# Designing a minibinder against a DUF2513 domain-containing protein

The target was a bacterial DUF2513 domain-containing protein.

Target sequence: MKRDMDLVRKLLFFFEEKESPRHVAIPPIEGYDDRTIKTHLVLLHDAGLLRCEPVRSRSSERVIYVLPFELTWAGHDFVQTMRSDTLWKKAKTHVLKPGASWSFEILKEWAKQEIKEKLGMSGSS

Starting binder sequence: SEEEREKEELRKEARRNIRLGISIGVSDGGIFEKAHKGFQKFVKRQEAKLKAGEYLDEDEKEEMEIVIKEYKKELKKIKEEHKKSQ

Structure prediction before any mutation:
């Protein structure tokens, strides 16, 4: 299953705006099947962006899927960084290309640099 | 009762979640009719899972029943609101 970064961003927006302490096993996001949504929830949990409870099989204790509750601190930081549609479009073109190797850490560092350049925030002196 | 209070909070949450989902879908450059049809399909998938017994226990089954019912009602209400705004 390929990572769909638009789905990642939509899921993070969903959990940012969610106001309840309850989990939402399958967030209502249009255009994706449930398997794809579930896979991406696991990815967000593994990346430390989303706080989840693992669900285990009654017979084997294997993790079947996760129950997502809320963004972690890092999840909020990511959403704040990637909120701009303009910046997101650039990220998809320059960092998140199909077949390119990247990580959330690389994406965050790239985004920080883009924000500094856009705002003219070079070091003083 | 506490149980009924919890169910009402679940219903409120379901209504908020489906509206949030539509808002996210429309923001992504979608038109209302496409987003609404997509969420009708989403709800049908949840119904199919419930019918197939795809839940962990009776508590999850009951929650799914409540949420699916609220999603259907809210989607109909949202469509009526959209028609009035045109």
């Amino acid at each position: 299953m390929k990572r769909d970064m638009d789905l990642v961003r939509k899921l993070l927006f969903f959990f940012e705006e969610k106001e309840s302490p309850r989990h939402v096993a399958i967030p209502p996001i249009e255009g994706y099947d449930d398997r794809t949504i579930k896979t991406h929830l696991v990815l967000l949990h593994d990346a430390g962006l989303l706080r989840c409870e693992p669900v285990r099989s009654r017979s084997s204790e294997r993790v079947i899927y996760v129950l997502p509750f809320e963004l972690t601190w890092a999840g909020h930081d990511f959403v704040q960084t990637m909120r701009s549609d303009t910046l997101w479009k650039k990220a998809k073109t320059h960092v998140l290309k199909p077949g390119a190797s990247w990580s959330f850490e690389i994406l965050k560092e790239w985004a920080k640099q883009e924000i500094k350049e856009k705002l003219g925030m070079s070091g003083s002196s | 009762s506490e149980e009924e209070r919890e169910k009402e909070e679940l219903r409120k949450e379901a209504r908020r979640n489906i509206r949030l989902g539509i808002s996210i879908g429309v923001s992504d450059g979608g038109i209302f009719e496409k987003a609404h049809k997509g969420f009708q399909k989403f709800v049908k998938r949840q119904e199919a899972k419930l019918k197939a017994g795809e839940y962990l226990d009776e508590d999850e089954k009951e929650e799914m029943e409540i949420v699916i019912k609220e999603y259907k009602k809210e989607l109909k209400k949202i469509k009526e609101e959209h028609k009035k705004s045109q």

All structures and binding outcomes described here were predicted by computation, not measured.

## Design 1: L10V+F42W+Y71F

Consider L10V+F42W+Y71F, which worsened predicted binding relative to the starting design. Binder F42, in helix 2, had rested against target loop residues I26, P27 and P28; tryptophan only grazed target I26 and D34. Binder R45 also lost its salt bridge to D34. V10 remained marginal and F71 gained packing on target P28, so a poor fit of the larger ring at 42 was the likeliest cause.

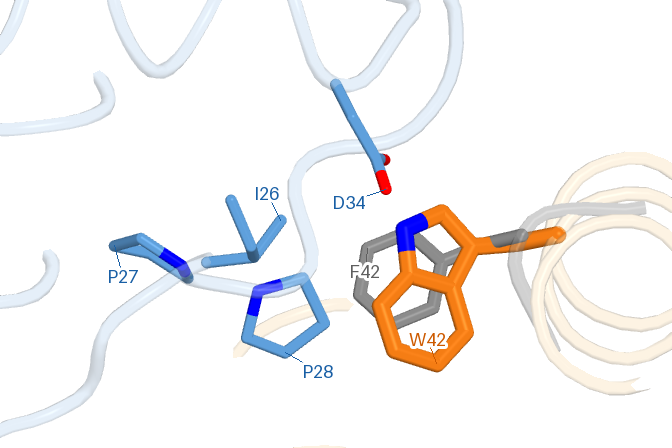
F42W beside target I26, P27, P28 and D34, with the old side chain gray, the new one orange and target residues blue. Here and below, any dashes link polar atoms that lie close in one sampled model; the discussion ignores those that don't recur across predictions.

## Design 2: E13Q+F39V+Q46E

The predicted outcome for E13Q+F39V+Q46E, against the unchanged working design, was a large loss. No reliable pose emerged. Binder E13, in helix 1, had hydrogen-bonded to target S20 and formed a salt bridge with R22, which neutral glutamine cannot do. Valine shortened the side chain covering target P28, I29 and E30, and Q46E put an acid where the binder had hydrogen-bonded to target D34.

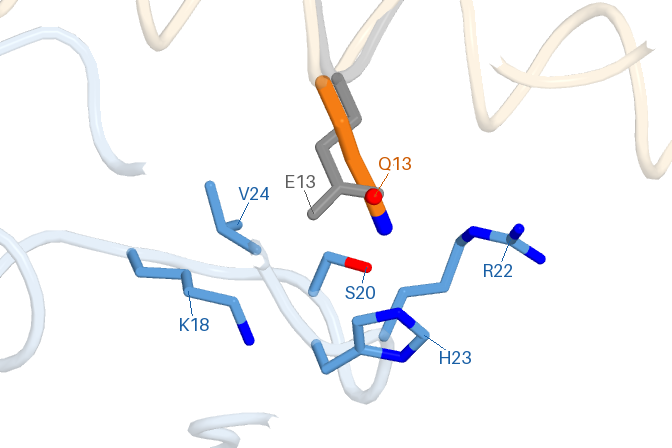
E13Q, laid onto the working design's pose, near target S20 and R22.

## Design 3: R16E+I24T+D28Q

Engineered into the working design, R16E+I24T+D28Q greatly loosened predicted binding and left the pose uncertain. Binder I24 had packed against target K10, F13 and F14, a largely greasy helical surface that probably suited threonine less well. D28Q removed the charge paired with target K10, while binder R16 had only brushed the target.

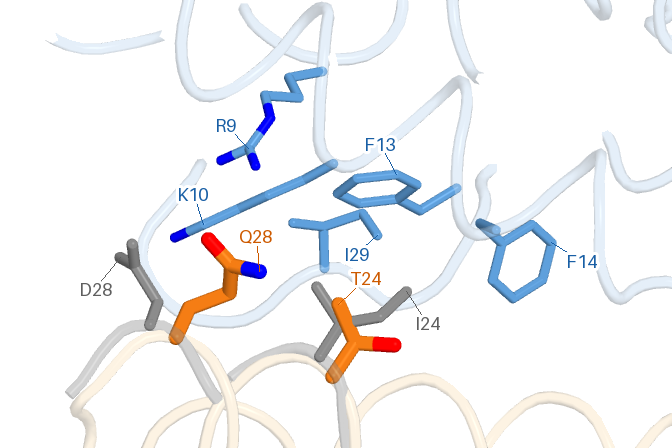
I24T and D28Q near target R9, K10, F13 and F14.

## Design 4: L10W+I24Q+K49Q

With L10W+I24Q+K49Q built in, the target was predicted to find the binder a much looser partner. The complex could not be modelled reliably. Position 24 again turned polar opposite the target's phenylalanines, but K49Q also gave up a salt bridge to target D34 and L10W added bulk near target R22, so the blame could not be assigned.

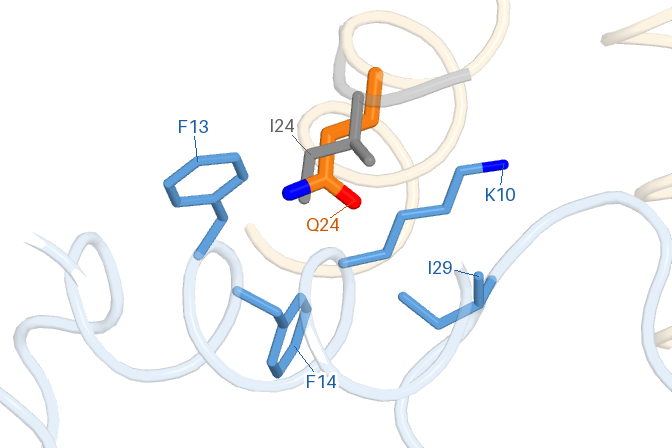
I24Q near target K10, F13 and F14.

## Design 5: E3K+S27R+D28E

Consider E3K+S27R+D28E, which greatly improved predicted binding. Binder S27 had made no lasting contact, whereas arginine reached target E17 in a salt bridge. One methylene longer than aspartate, binder E28 switched its salt bridge from target K10 to R9 and packed against K10 and F13, despite lying near acidic target D85. K3 stayed off the interface, so longer, complementary charges on helix 1 probably explained the gain. All three edits were carried forward into the working design.

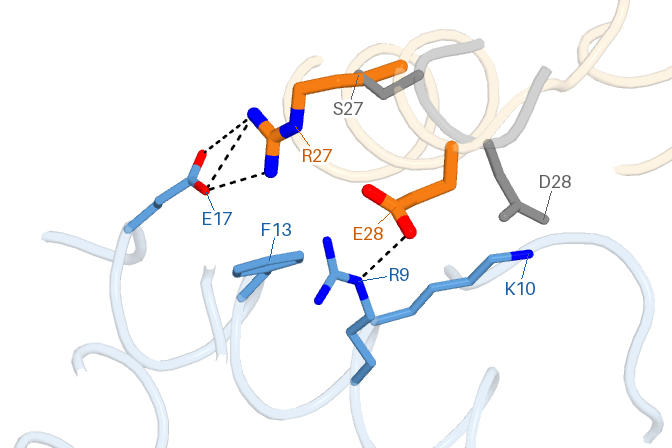
D28E and S27R with target R9, K10, F13 and E17.

## Design 6: N17I+G21M+A35Y

Against this new working design, the predicted outcome for N17I+G21M+A35Y was a large loss, with no dependable pose. Binder N17 had packed against target F14 and P28, and G21 had skimmed the same pair. A branched isoleucine and a long methionine may have crowded that spot, as tyrosine at 35 may have done beside target E30.

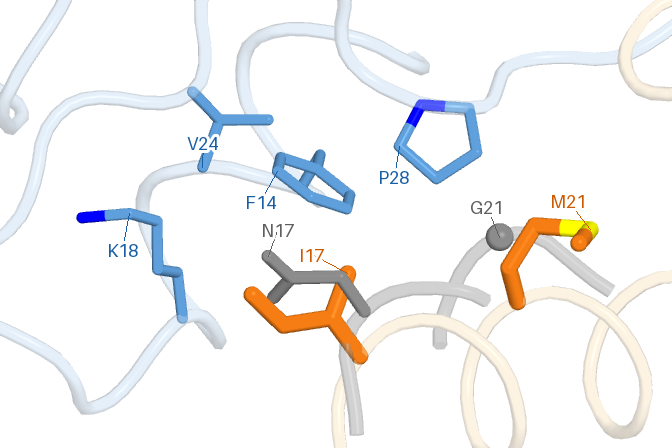
N17I and G21M, laid onto the working design's pose, near target F14 and P28.

## Design 7: E13Q+G21A+I24T

Introducing E13Q+G21A+I24T sharply loosened modelled binding, and the binder found no clear placement. Even alanine might have been too large at 21, but this design could not show it: the other edits removed the charge facing target R22 and trimmed the hydrophobic group against target F13 and F14.

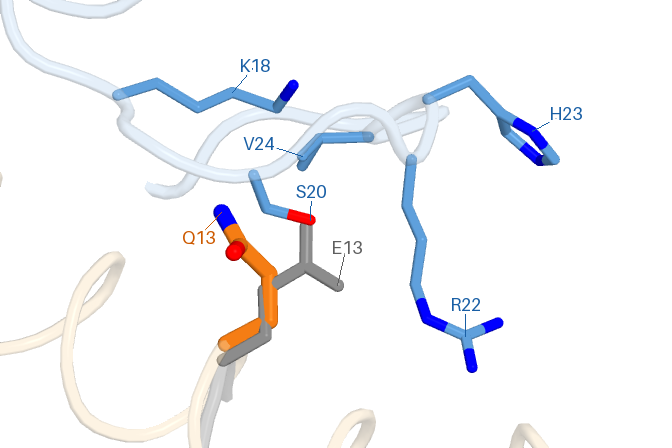
E13Q, overlaid on the working design's pose, near target S20 and R22.

## Design 8: G21M+F39V+Q46E

Given G21M+F39V+Q46E, the binder was expected to be a far looser partner. Its position on the target was unresolved. The edits added bulk on one side of target P28, removed it on another, and set like charges together at target D34. Each had appeared in an earlier large loss, though never alone.

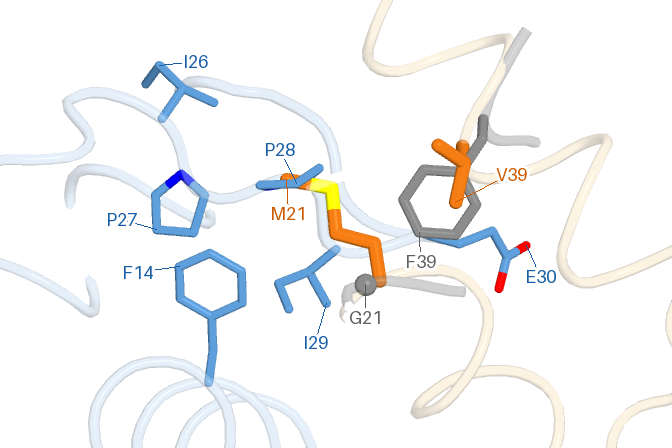
F39V and G21M, laid onto the working design's pose, near target F14, P28, I29 and E30.

## Design 9: E13M+E28F+R45E

Consider E13M+E28F+R45E, which severely worsened predicted binding and yielded no trustworthy complex. Binder E13, E28 and R45 had formed salt bridges with target R22, R9 and D34, respectively. Hydrophobic replacements could not supply the first two, and the charge reversal at 45 probably turned attraction into repulsion.

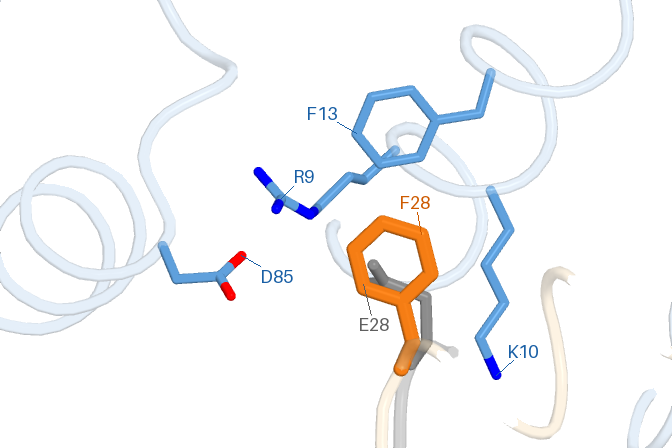
E28F, overlaid on the working design's pose, near target R9, K10, F13 and D85.

## Design 10: E13Y+N17R+F39D

For E13Y+N17R+F39D, the computed outcome was a large loss. The pose was again uncertain. Tyrosine removed the acid facing target R22, and arginine brought a long, charged group between target F14 and P28. Aspartate at 39 replaced nonpolar packing with a negative charge near target E30, probably a poor match.

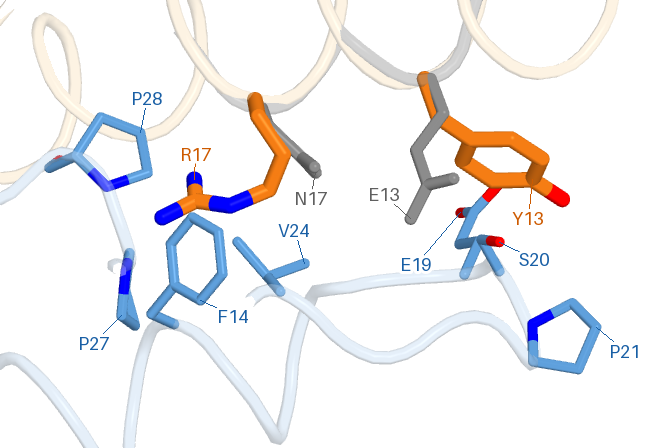
E13Y and N17R, laid onto the working design's pose, near target F14, S20 and P28.

## Design 11: E13H+F42V+L56E

Engineered into the working design, E13H+F42V+L56E loosened predicted binding. Binder H13 hydrogen-bonded to target S20 and R22 but made no salt bridge. V42 left target I26, P27 and P28 and only grazed I29 and E30, while E56, in a binder loop, lost the leucine's contact with target V55. Binder R45 also lost its bridge to target D34. New packing elsewhere, including binder N17 against target V24, apparently did not compensate.

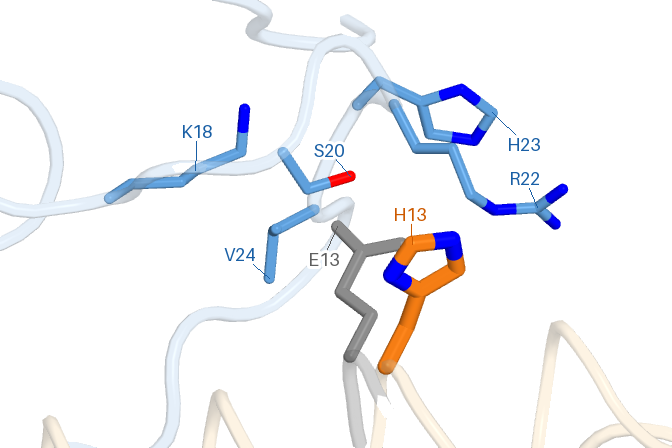
E13H with target S20, R22 and H23.

## Design 12: R16L+R45N+E60L

With R16L+R45N+E60L, the target was predicted to find the binder an essentially unchanged partner. Asparagine at 45 lost both the salt bridge to target D34 and a hydrogen bond to the target's Y32 backbone, and L16 made no lasting contact. Meanwhile, on binder helix 3, L60 packed against target Y65, E63 hydrogen-bonded to H23, and M64 met I26. Either these gains offset the losses or R45 contributed little. The edits were not kept.

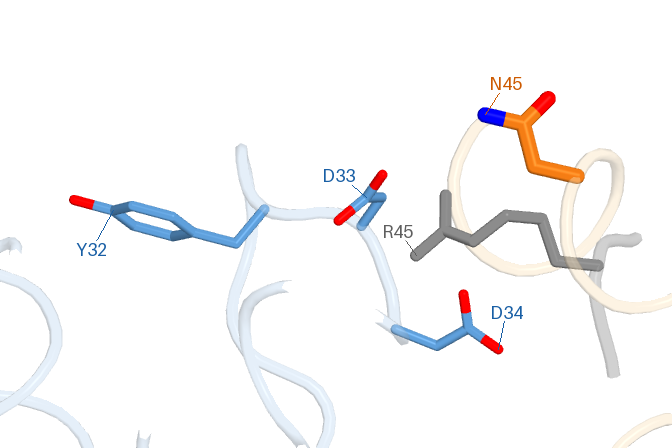
R45N near target Y32, D33 and D34.

## Design 13: E28M+K34L+L56Y

Consider E28M+K34L+L56Y, which made predicted binding much worse. Binder M28 packed against target R9, K10 and F13 but could not form the salt bridge to R9. L34, like the lysine before it, hardly reached target E30, and Y56 traded packing on target V55 for a hydrogen bond to Y65. Binder K49 lost packing on target D34. The missing acid at 28 was the leading suspect, suggesting that packing alone was insufficient there.

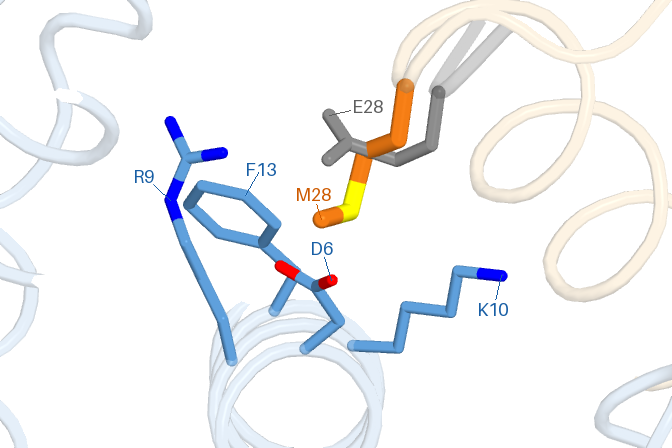
E28M with target R9, K10 and F13.

## Design 14: L10Q+E13A+F42D

The predicted result of L10Q+E13A+F42D was a large loss, without a convincing bound arrangement. Binder L10 had been peripheral, but alanine at 13 could supply neither the hydrogen bond to target S20 nor the bridge to R22. Aspartate at 42 put a charge against nonpolar target I26, P27 and P28, where shedding its water would probably be costly.

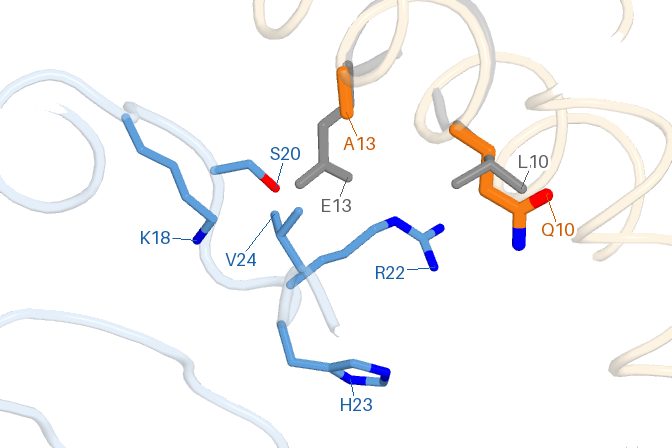
E13A and L10Q, laid onto the working design's pose, near target S20 and R22.

## Design 15: E13Q+N17V+L20R

Adding E13Q+N17V+L20R greatly loosened predicted binding and left no well-defined pose. Besides neutralizing position 13, the edits changed two binder residues resting on target F14. Arginine at 20 might have paired with target E17, which the leucine had also touched, but no net benefit appeared.

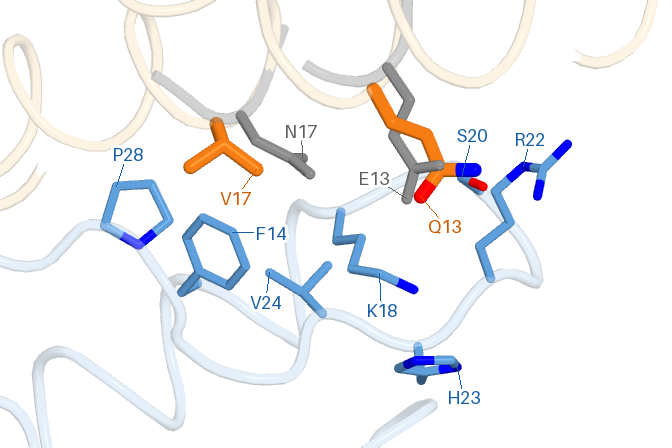
E13Q and N17V, overlaid on the working design's pose, near target F14, S20, R22 and P28.

## Design 16: I22M+F39L+E63Y

With I22M+F39L+E63Y, the target was predicted to find the binder a tighter partner. L39 kept the packing against target P28, I29 and E30, so an aromatic ring was not required there. M22 made no lasting contact, and Y63 only brushed target R22, H23 and V24. Binder L10 gained packing on R22, while N17 lost it on P28. These small shifts did not clearly explain the gain. All three edits joined the working design.

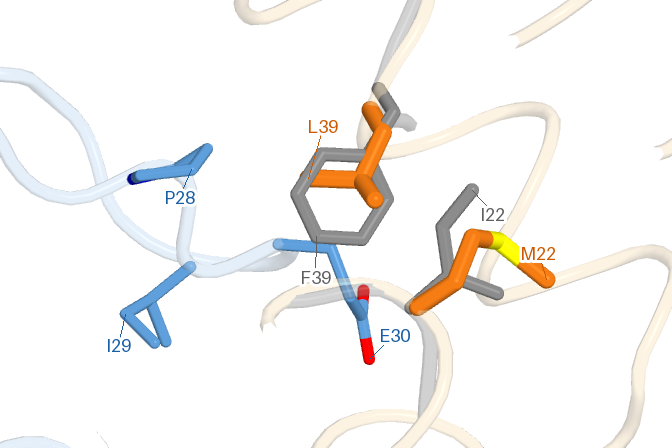
F39L and I22M, shown with target P28, I29 and E30.

## Design 17: G21D+Q46E+L56R

Consider G21D+Q46E+L56R, which greatly worsened predicted binding relative to the updated working design. No pose could be trusted. G21D added bulk and charge beside target P28, and Q46E again confronted target D34 with an acid; either could have been disruptive. Binder L56 had made only slight contact with target Y65.

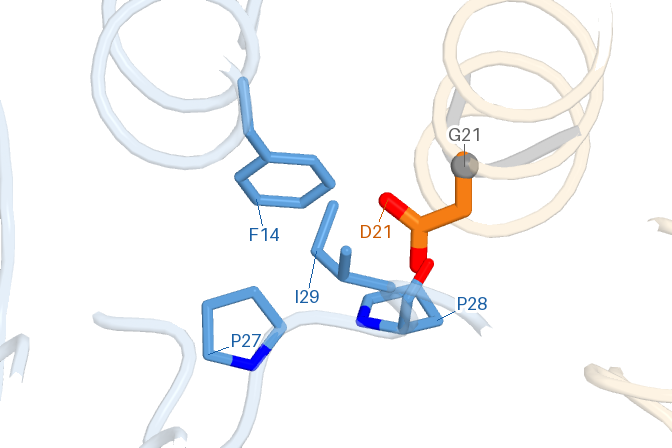
G21D, laid onto the working design's pose, near target F14, P27 and P28.

## The final design and what the predictions favored

Design 16 was the best overall, carrying E3K+I22M+S27R+D28E+F39L+E63Y. Its interface was modelled with confidence, and its predicted binding was far better than at the start.

Final binder sequence: SEKEREKEELRKEARRNIRLGMSIGVREGGIFEKAHKGLQKFVKRQEAKLKAGEYLDEDEKEYMEIVIKEYKKELKKIKEEHKKSQ

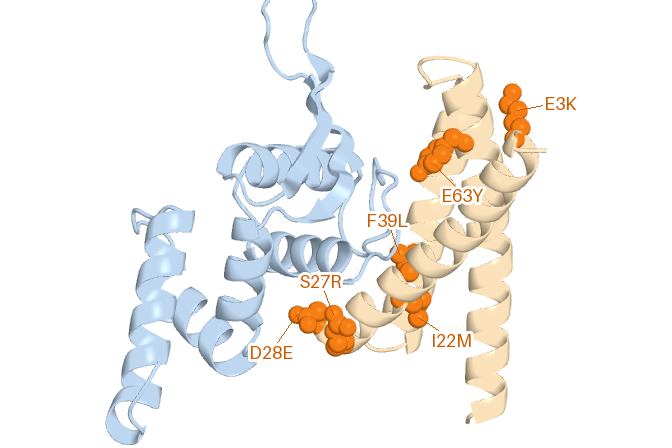
The final complex, with the target pale blue, the binder pale orange and side chains that differ from the start as orange spheres.

The predictions favored a nonpolar center bordered by matched charges, although no edit was tested alone. On binder helix 1, L20 and I24 covered target F14 and its neighbors, I18 met P28, and the compact N17 and G21 lay alongside. On helix 2, L39 and F42 covered the target loop from I26 to E30. Leucine or phenylalanine served at 39, while no replacement matched phenylalanine at 42.

Around this center, the predictions favored glutamate at binder 13 for target S20 and R22, arginine at 27 for target E17, and glutamate at 28 for target R9. Binder R45, Q46 and K49 offered target D34 positive charges and hydrogen bonds, though R45 could be given up in a design that gained contacts on helix 3.

The predictions argued against removing the acids at binder 13 and 28, adding a side chain at 21, putting polar groups at 24, 39 or 42, and placing acids opposite target D34.